# Shaping an antibody against a *Uncinula necator* PPE family protein

The target is a putative PPE family protein from *Uncinula necator*.

Target sequence: MHYIQILSFLACAQVAFANPILQQSRAKSAANDATQSVKAASNSTGNNITNDSVQRAADGFAQDAGIVSNAINAMTSMTDQNAIKATAQRAFDAESDEDNQRKVLAAAAGTAGNSANSKIQKYTPTVLNGLKAITKDPSPDSVQKNTQMMEDPRNANILPSITQLSNAALDAMGLAQTAPELKMTTGASGNGDSTNGGSGNNGGNSQKGSTNN

Starting antibody Fv, numbered sequentially along each chain: VH: EVQLQESGPSLVKPSQTLSLTCSVTGDSITREYWSWIRKFPGNKLEYMGYIDWSGSTYYHPSLKSRISITRDTSKNQYYLQLNSVTTEDTATYYCARGSGDYWGQGTSVTVSS VL: DIVLTQSPATLSVTPGDSVSLSCRASQSVLKFLHWYQQKSHESPRLLIKYANKLESGIPSRFSGSGSGTDFTLSINSVETEDFGMYFCQQARAYPVTFGGGTKLEIK

Predicted complex (target, then binder):
């Protein structure tokens, strides 16, 4: 009788988990947007979940993810520590705003969005903590270490889940499933765009350390 | 067009492990969720669990101690393993994409001495 | 677990009749209710998703309505190919659950 995680949505086959979104609405970034984003946590269905609000949330999620991706790809090749600090702060703010978008989309998607929602919630603290660490210490060693720590779990779990959650929510509203695929970042592992000199004898076809979508 | 096909034994003895394969064509199992669902005699449907695009799994709580869903992305196949079966596991087993926009034909499994 | 109760268990009709099949949830599932058809020796087929959204390729004589705890599948002017089993499924909360089914049969 303790059944969790069955889903049979045709167009968006992502696992959804409606009740956990209420438990997760206390994410650390929610404090700044309390007056604006609180509607997604427990409000009535009619005024908070609309075609327009779901479309805006899907678009905003992709935009915020793009800001974070651009920062991750850029910071490891920057030298001005004040610019690095500002870039990390913008990315932190964008990642925090992603949580507001997630709440709206999870509410709209029902159980079709549960797996994606859970992955985003699980790994978002790693990204936020990495970006915050860079704002406190923008040194090259700190940037490299923190970018490495946040990039792999973000690429594997957050980025594909953003697209899947957004499309599940759009489908639940009867809207076109137009959420873009989000390209993985290479700031830590492919900084300067290549490891061909560093691991060429690995054959390039080995599975260890390779990330593909 | 997406197609799913179950394969495996039609008869399994009590206490043994039921192992089924779902072969998928027309789509990649690295996209979407891929589910196992069974239908008991008497038309009761039960969602058993899934494996998603990242390889993460979810299992029905009543099966959690006995079930495993795995995959081989190079063969575009995913698998059900149900340990310690009893006659109550006699059912038609389906693989399905996501929530059920595509289903396999189903395979009948009897658990009997 | 959310229990779905389908009624009637069996509905005997003549082609041309219009019918309604009921699904009642033990607690609110909002709009997250889907309807499937399963004919003898076939796999289930999705008819209606999210209470009232007709799946592509399904005839327009099928429609769904309801929200919360009470849901209805309607078939306007039943055709001979419509006989079979009909299941509802809630996808609001884990575990996702199915109703016991309604058999639509020829009278």

All structures and effects on binding here come from computation rather than experiment.

## Aromatic side chains and the light-chain edge

Q: What do heavy-chain p.Trp53Glu and light-chain p.Phe32Trp do together?

A: Trp53 rests against target Ala116, Pro160, Ser161 and Gln164, and Phe32 covers target Ala108, Ala109 and Gly110. The pair is predicted to impair binding severely, and no reliable complex emerges. Glutamate may be a poor substitute for a broad ring, or the new tryptophan may be too large.

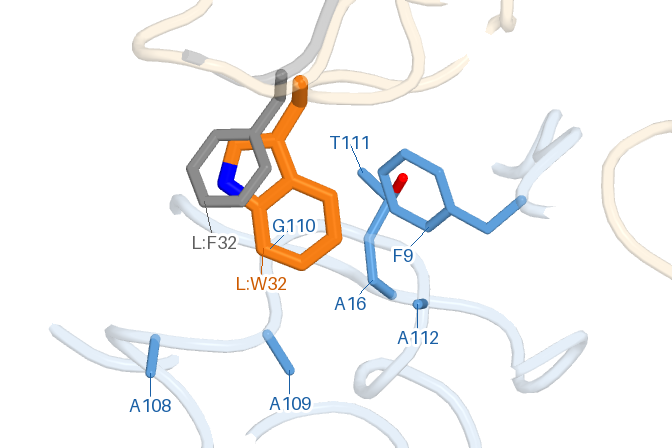
Light-chain p.Phe32Trp is overlaid on the earlier pose near target Ala108 to Ala112, with the old side chain gray, the new one orange and target residues blue. Each close-up shows one of several predicted models, with close polar atoms joined by dashes; the description keeps to bonds found in a majority of the models.

Q: What about light-chain p.Tyr50Met and p.Pro95Leu?

A: Tyr50 lies against target Asp171 and Ala172, while Pro95 has no consistent contact. The result is a large predicted loss, with the antibody's placement uncertain. Losing the flat ring could matter, as could losing a proline that shapes CDR-L3.

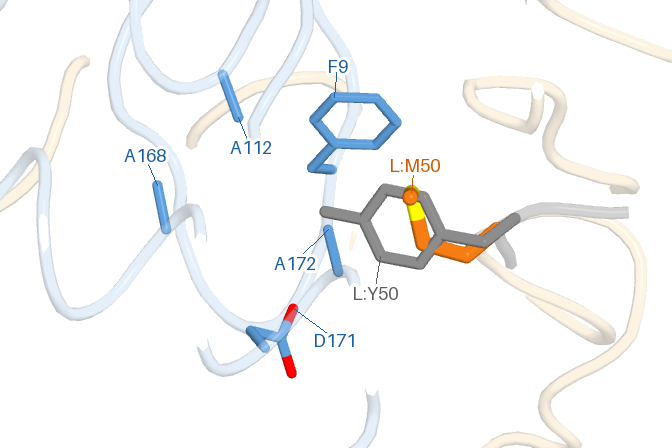
Light-chain p.Tyr50Met is overlaid on the earlier pose near target Asp171 and Ala172.

Q: How does heavy-chain p.Tyr33His fare with heavy-chain p.Asp101Phe?

A: Tyr33 grazes target Ala112, and Asp101 makes no lasting contact. Predicted binding is essentially unchanged. The pose shifts, but His33 still grazes Ala112 and Phe101 only brushes target Asp171, so both probably remain peripheral.

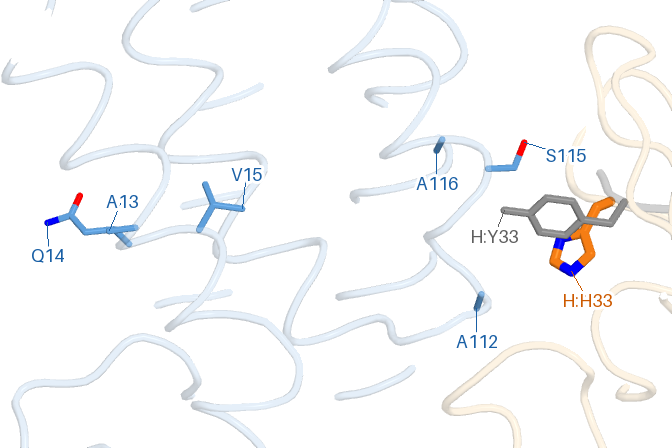
Heavy-chain p.Tyr33His is shown with target Ala112, Ser115 and Ala116.

Q: What happens with light-chain p.Lys53Gln alone?

A: Lys53 sits against target Gly174. This substitution is predicted to strengthen binding greatly, and the variant becomes the working design. In an adjusted pose, Gln53 hydrogen-bonds to the backbone of target Asp171 and Ala172. These lie near a helix end, where exposed backbone groups probably suit a neutral amide.

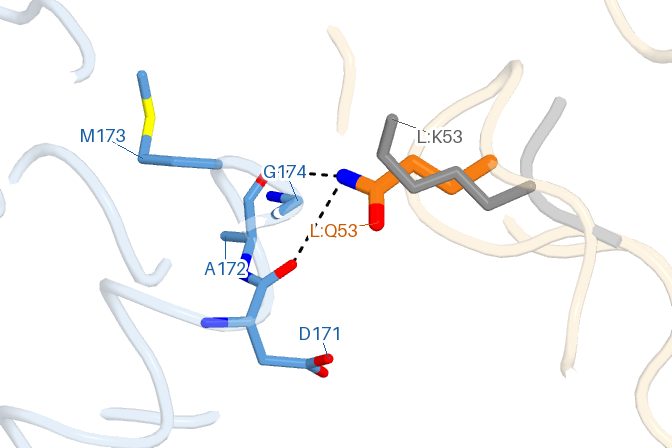
Light-chain p.Lys53Gln is shown with target Asp171 to Gly174.

Q: What comes of heavy-chain p.Tyr58Trp with light-chain p.Phe32Pro?

A: Tyr58 has no regular partner, whereas Phe32 covers target Ala108 to Gly110. This is a much poorer predicted binder. Trp58 finds no partner either, and Pro32 hardly reaches the patch. The antibody shifts and picks up contacts with target Thr111, Ser115 and Met173, which apparently cannot make up for the missing ring.

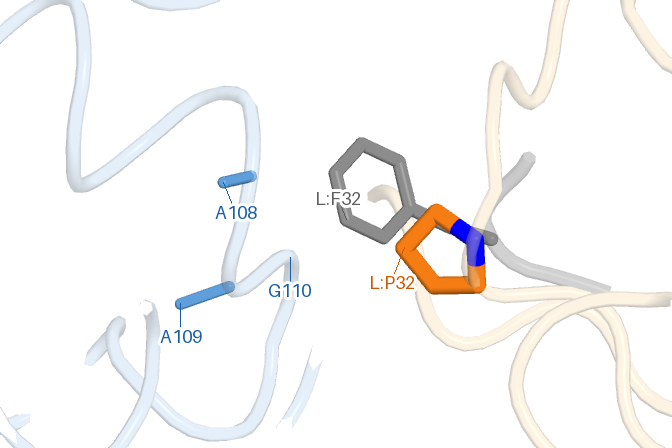
Light-chain p.Phe32Pro is shown by target Ala108 to Gly110, with the old binder overlaid on the new pose.

## CDR-L3 and the heavy-chain loops

Q: How do heavy-chain p.Asp101Ser and light-chain p.Ala91Gly affect the complex?

A: Asp101 has no stable contact, and the backbone of Ala91 hydrogen-bonds to target Thr111. The pair is predicted to improve binding, and both substitutions join the working design. Ser101 stays out of contact, Gly91 keeps the backbone bonds, and a shift brings heavy-chain Glu32 against target Gln164. The gain may come from this repositioning, but neither substitution can be credited alone.

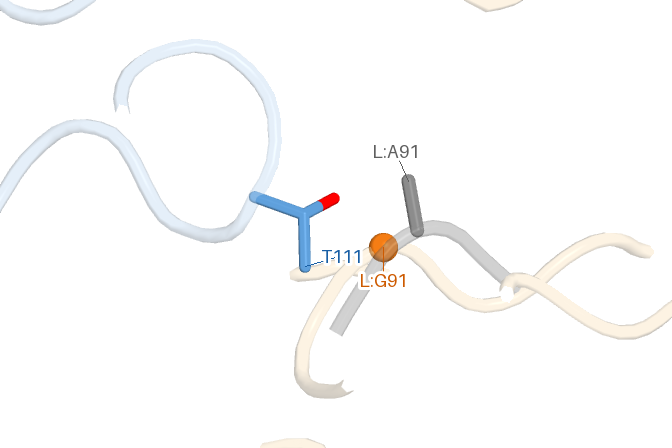
Light-chain p.Ala91Gly is shown with target Thr111.

Q: What follows from light-chain p.Gly91Asp and p.Tyr94Trp?

A: Gly91 holds target Thr111 through its backbone, and Tyr94 leans on target Thr111 and Asn114. Predicted binding weakens sharply, leaving no trustworthy pose. A charged side chain may crowd the close approach at 91, or tryptophan may not fit at 94.

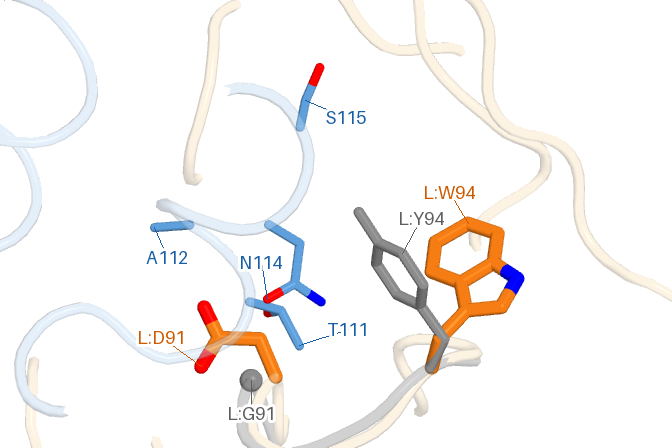
Light-chain p.Gly91Asp and p.Tyr94Trp are overlaid on the earlier pose near target Thr111, Asn114 and Ser115.

Q: Where do heavy-chain p.Tyr33Trp and p.Asp52Asn lead?

A: Tyr33 now rests on target Ala112. Asp52 hydrogen-bonds to target Ser115 and forms a salt bridge with target Lys119. The variant shows a large predicted loss and cannot be placed with confidence. Asparagine keeps aspartate's shape but lacks the charge a salt bridge needs, and added bulk at 33 may also contribute.

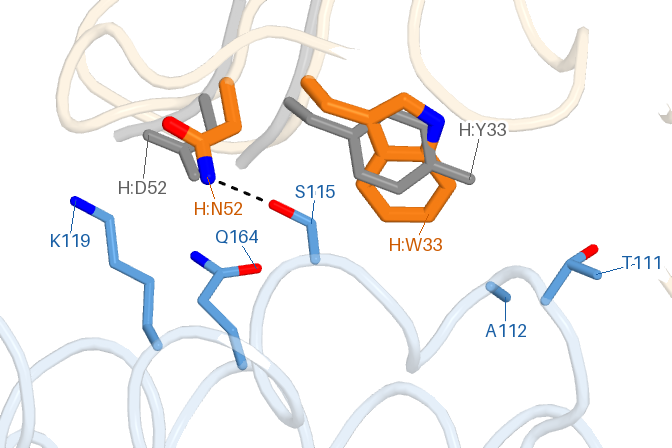
Heavy-chain p.Tyr33Trp and p.Asp52Asn are shown with target Ala112, Ser115 and Lys119.

Q: What is the effect of heavy-chain p.Trp53Ser with light-chain p.Phe32Ile?

A: Trp53 now spans target Ser115, Ala116, Lys119, Pro160, Ser161 and Gln164, hydrogen-bonding to Ser161. Phe32 still covers target Ala108 to Gly110. The pair is predicted to weaken binding greatly. Ser53 only skims Gln164, and Ile32 only skims target Ala107 to Gly110. As the pose moves, heavy-chain Glu32 loses Gln164 and heavy-chain Ser56 loses its hydrogen bond to Lys119. Both rings seem to supply surface that smaller side chains cannot.

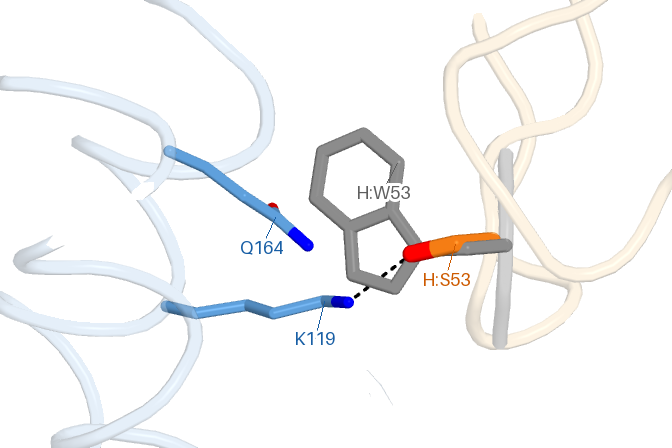
Heavy-chain p.Trp53Ser is shown by target Lys119 and Gln164, with the old binder overlaid on the new pose.

Q: And heavy-chain p.Tyr33Trp combined with light-chain p.Tyr94Leu?

A: Tyr33 contacts target Ala112, and Tyr94 contacts target Thr111 and Asn114. A far poorer predicted binder results. Both new residues keep those partners, so their own contacts do not explain it. The cost may lie in a shift that separates heavy-chain Glu32 from target Gln164 and heavy-chain Trp53 from target Pro160.

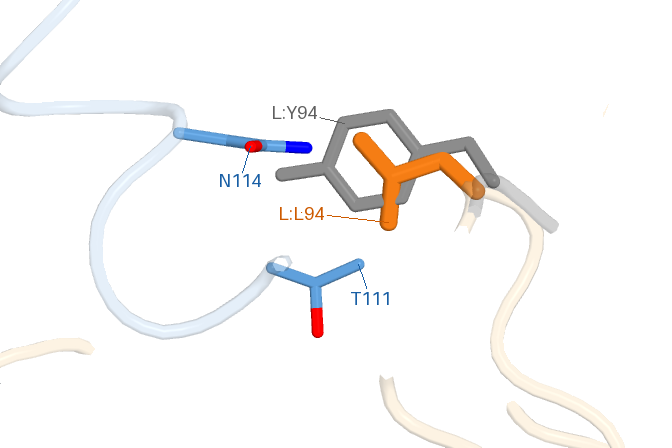
Light-chain p.Tyr94Leu is shown by target Thr111 and Asn114, with the old binder overlaid on the new pose.

## Around target Ser115 and Lys119

Q: What do heavy-chain p.Asp52Ser and light-chain p.Tyr94Trp bring?

A: Asp52 engages target Ser115 and Lys119, while Tyr94 meets target Thr111 and Asn114. Together they are predicted to impair binding badly, with no dependable pose. Serine cannot form the salt bridge, though Trp94, also present in an earlier large loss, is equally suspect.

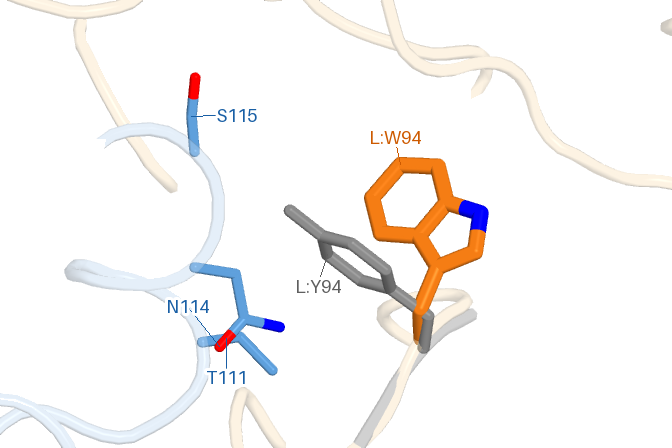
Light-chain p.Tyr94Trp is overlaid on the earlier pose near target Thr111, Asn114 and Ser115.

Q: How about heavy-chain p.Asp52Leu with light-chain p.Ala93Gln?

A: Asp52 bonds to target Ser115 and Lys119, and Ala93 lightly touches target Thr111. The predicted loss is large, and the binding mode is unresolved. Asparagine, serine and leucine all remove the charge at 52, which suggests that the salt bridge matters, although each comes with a second substitution.

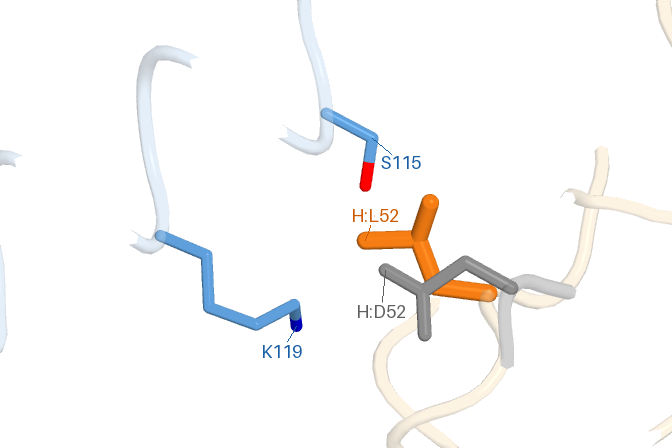
Heavy-chain p.Asp52Leu is overlaid on the earlier pose near target Ser115 and Lys119.

Q: What results from heavy-chain p.Tyr50His and light-chain p.Arg92Lys?

A: Tyr50 presses on target Ser115, and Arg92 grazes target Thr111. This is a better predicted binder, so both substitutions enter the working design. The pose shifts, with His50 only brushing Ser115 and Lys92 still grazing Thr111. These contacts offer no clear explanation for the gain.

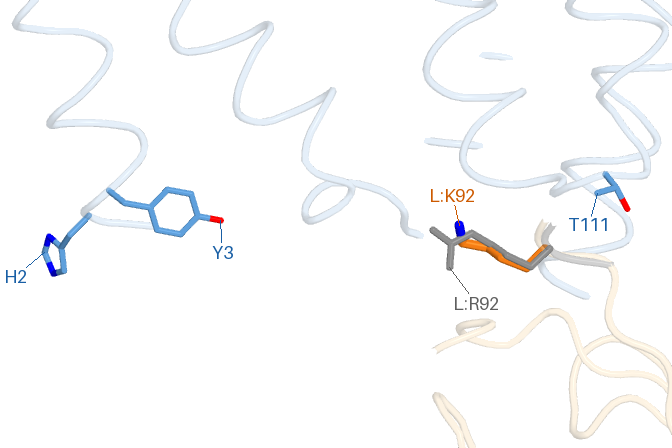
Light-chain p.Arg92Lys is shown with target His2, Tyr3 and Thr111.

Q: What changes with heavy-chain p.Ser56Asp and light-chain p.Tyr94Arg?

A: Ser56 hydrogen-bonds to target Lys119, and Tyr94 lies on target Thr111 and Asn114. The pair gives a predicted gain and is carried into the working design. Asp56 forms a salt bridge with Lys119, while Arg94 rests on Asn114 and hydrogen-bonds to target Ser115. In the shifted pose, heavy-chain His50 takes over the Ser115 hydrogen bond from heavy-chain Asp52. Both the added charge pairing and the reorganized hydrogen bonds could help.

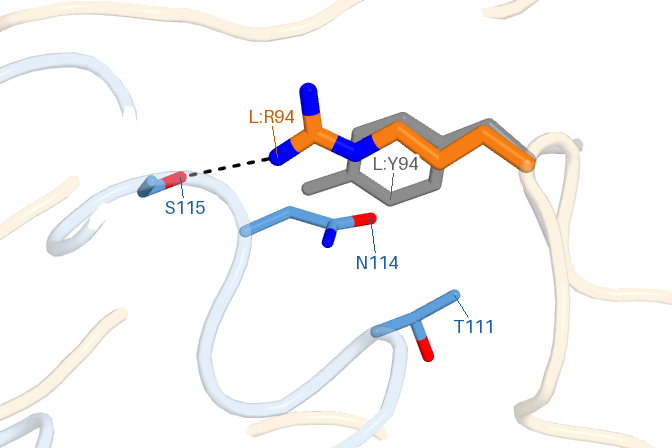
Light-chain p.Tyr94Arg is shown with target Thr111, Asn114 and Ser115.

Q: What does light-chain p.Arg94Leu do by itself?

A: Arg94 contacts target Asn114 and hydrogen-bonds to target Ser115. The substitution is predicted to weaken binding, so arginine stays. Leu94 touches target Thr111 instead, and the heavy-chain hydrogen bond to Ser115 reverts from His50 to Asp52. Arginine's long reach and polar tip probably support an arrangement that leucine cannot.

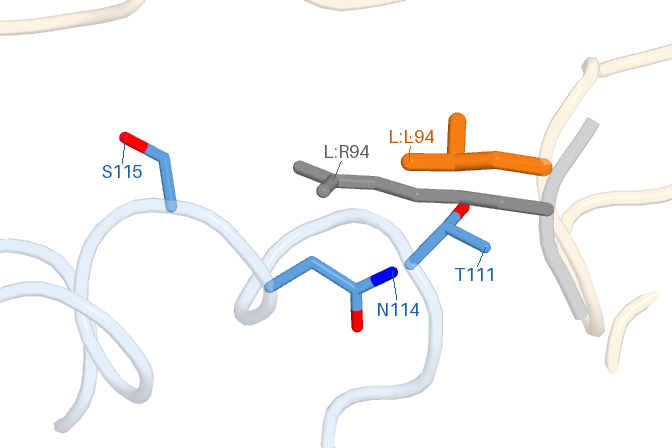
Light-chain p.Arg94Leu is shown with target Thr111, Asn114 and Ser115.

## The whole interface

The best design carries heavy-chain p.Tyr50His, p.Ser56Asp and p.Asp101Ser, plus light-chain p.Lys53Gln, p.Ala91Gly, p.Arg92Lys and p.Tyr94Arg. It is a far better predicted binder than the start, with a confidently modelled interface.

Its sequence: VH: EVQLQESGPSLVKPSQTLSLTCSVTGDSITREYWSWIRKFPGNKLEYMGHIDWSGDTYYHPSLKSRISITRDTSKNQYYLQLNSVTTEDTATYYCARGSGSYWGQGTSVTVSS VL: DIVLTQSPATLSVTPGDSVSLSCRASQSVLKFLHWYQQKSHESPRLLIKYANQLESGIPSRFSGSGSGTDFTLSINSVETEDFGMYFCQQGKARPVTFGGGTKLEIK

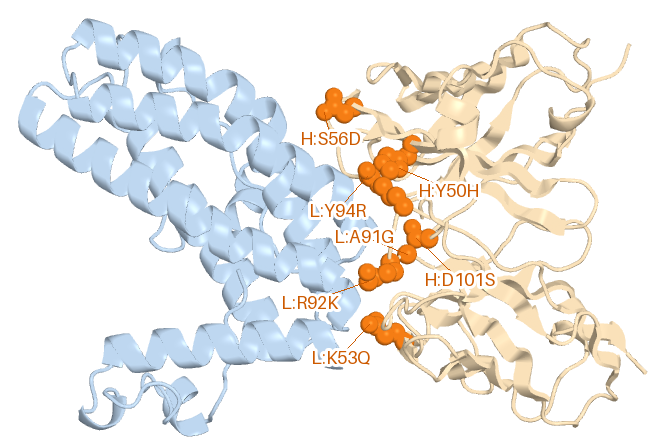
The whole final complex is shown with the target pale blue, the binder pale orange and side chains that differ from the start as orange spheres.

The predictions favor broad rings over the target's small residues: heavy-chain Trp53 across the Ala116 and Pro160 helices, light-chain Phe32 on Ala108 to Gly110, and light-chain Tyr50 on Asp171 and Ala172. They also favor complementary charges, with heavy-chain Asp52 and Asp56 at target Lys119 and light-chain Lys49 at target Asp171.

The clearest single predicted gain is the amide of light-chain Gln53 against the target backbone at Asp171 and Ala172. Target Ser115 appears to suit polar partners such as heavy-chain His50 and light-chain Arg94, and target Thr111 a small residue at light-chain 91 that bonds through its backbone.

The predictions argue against leucine in place of light-chain Arg94. With less certainty, since these substitutions come in pairs, they also discourage replacing the three rings, removing the charge at heavy-chain 52, placing aspartate at light-chain 91, or putting tryptophan at heavy-chain 33 or light-chain 94.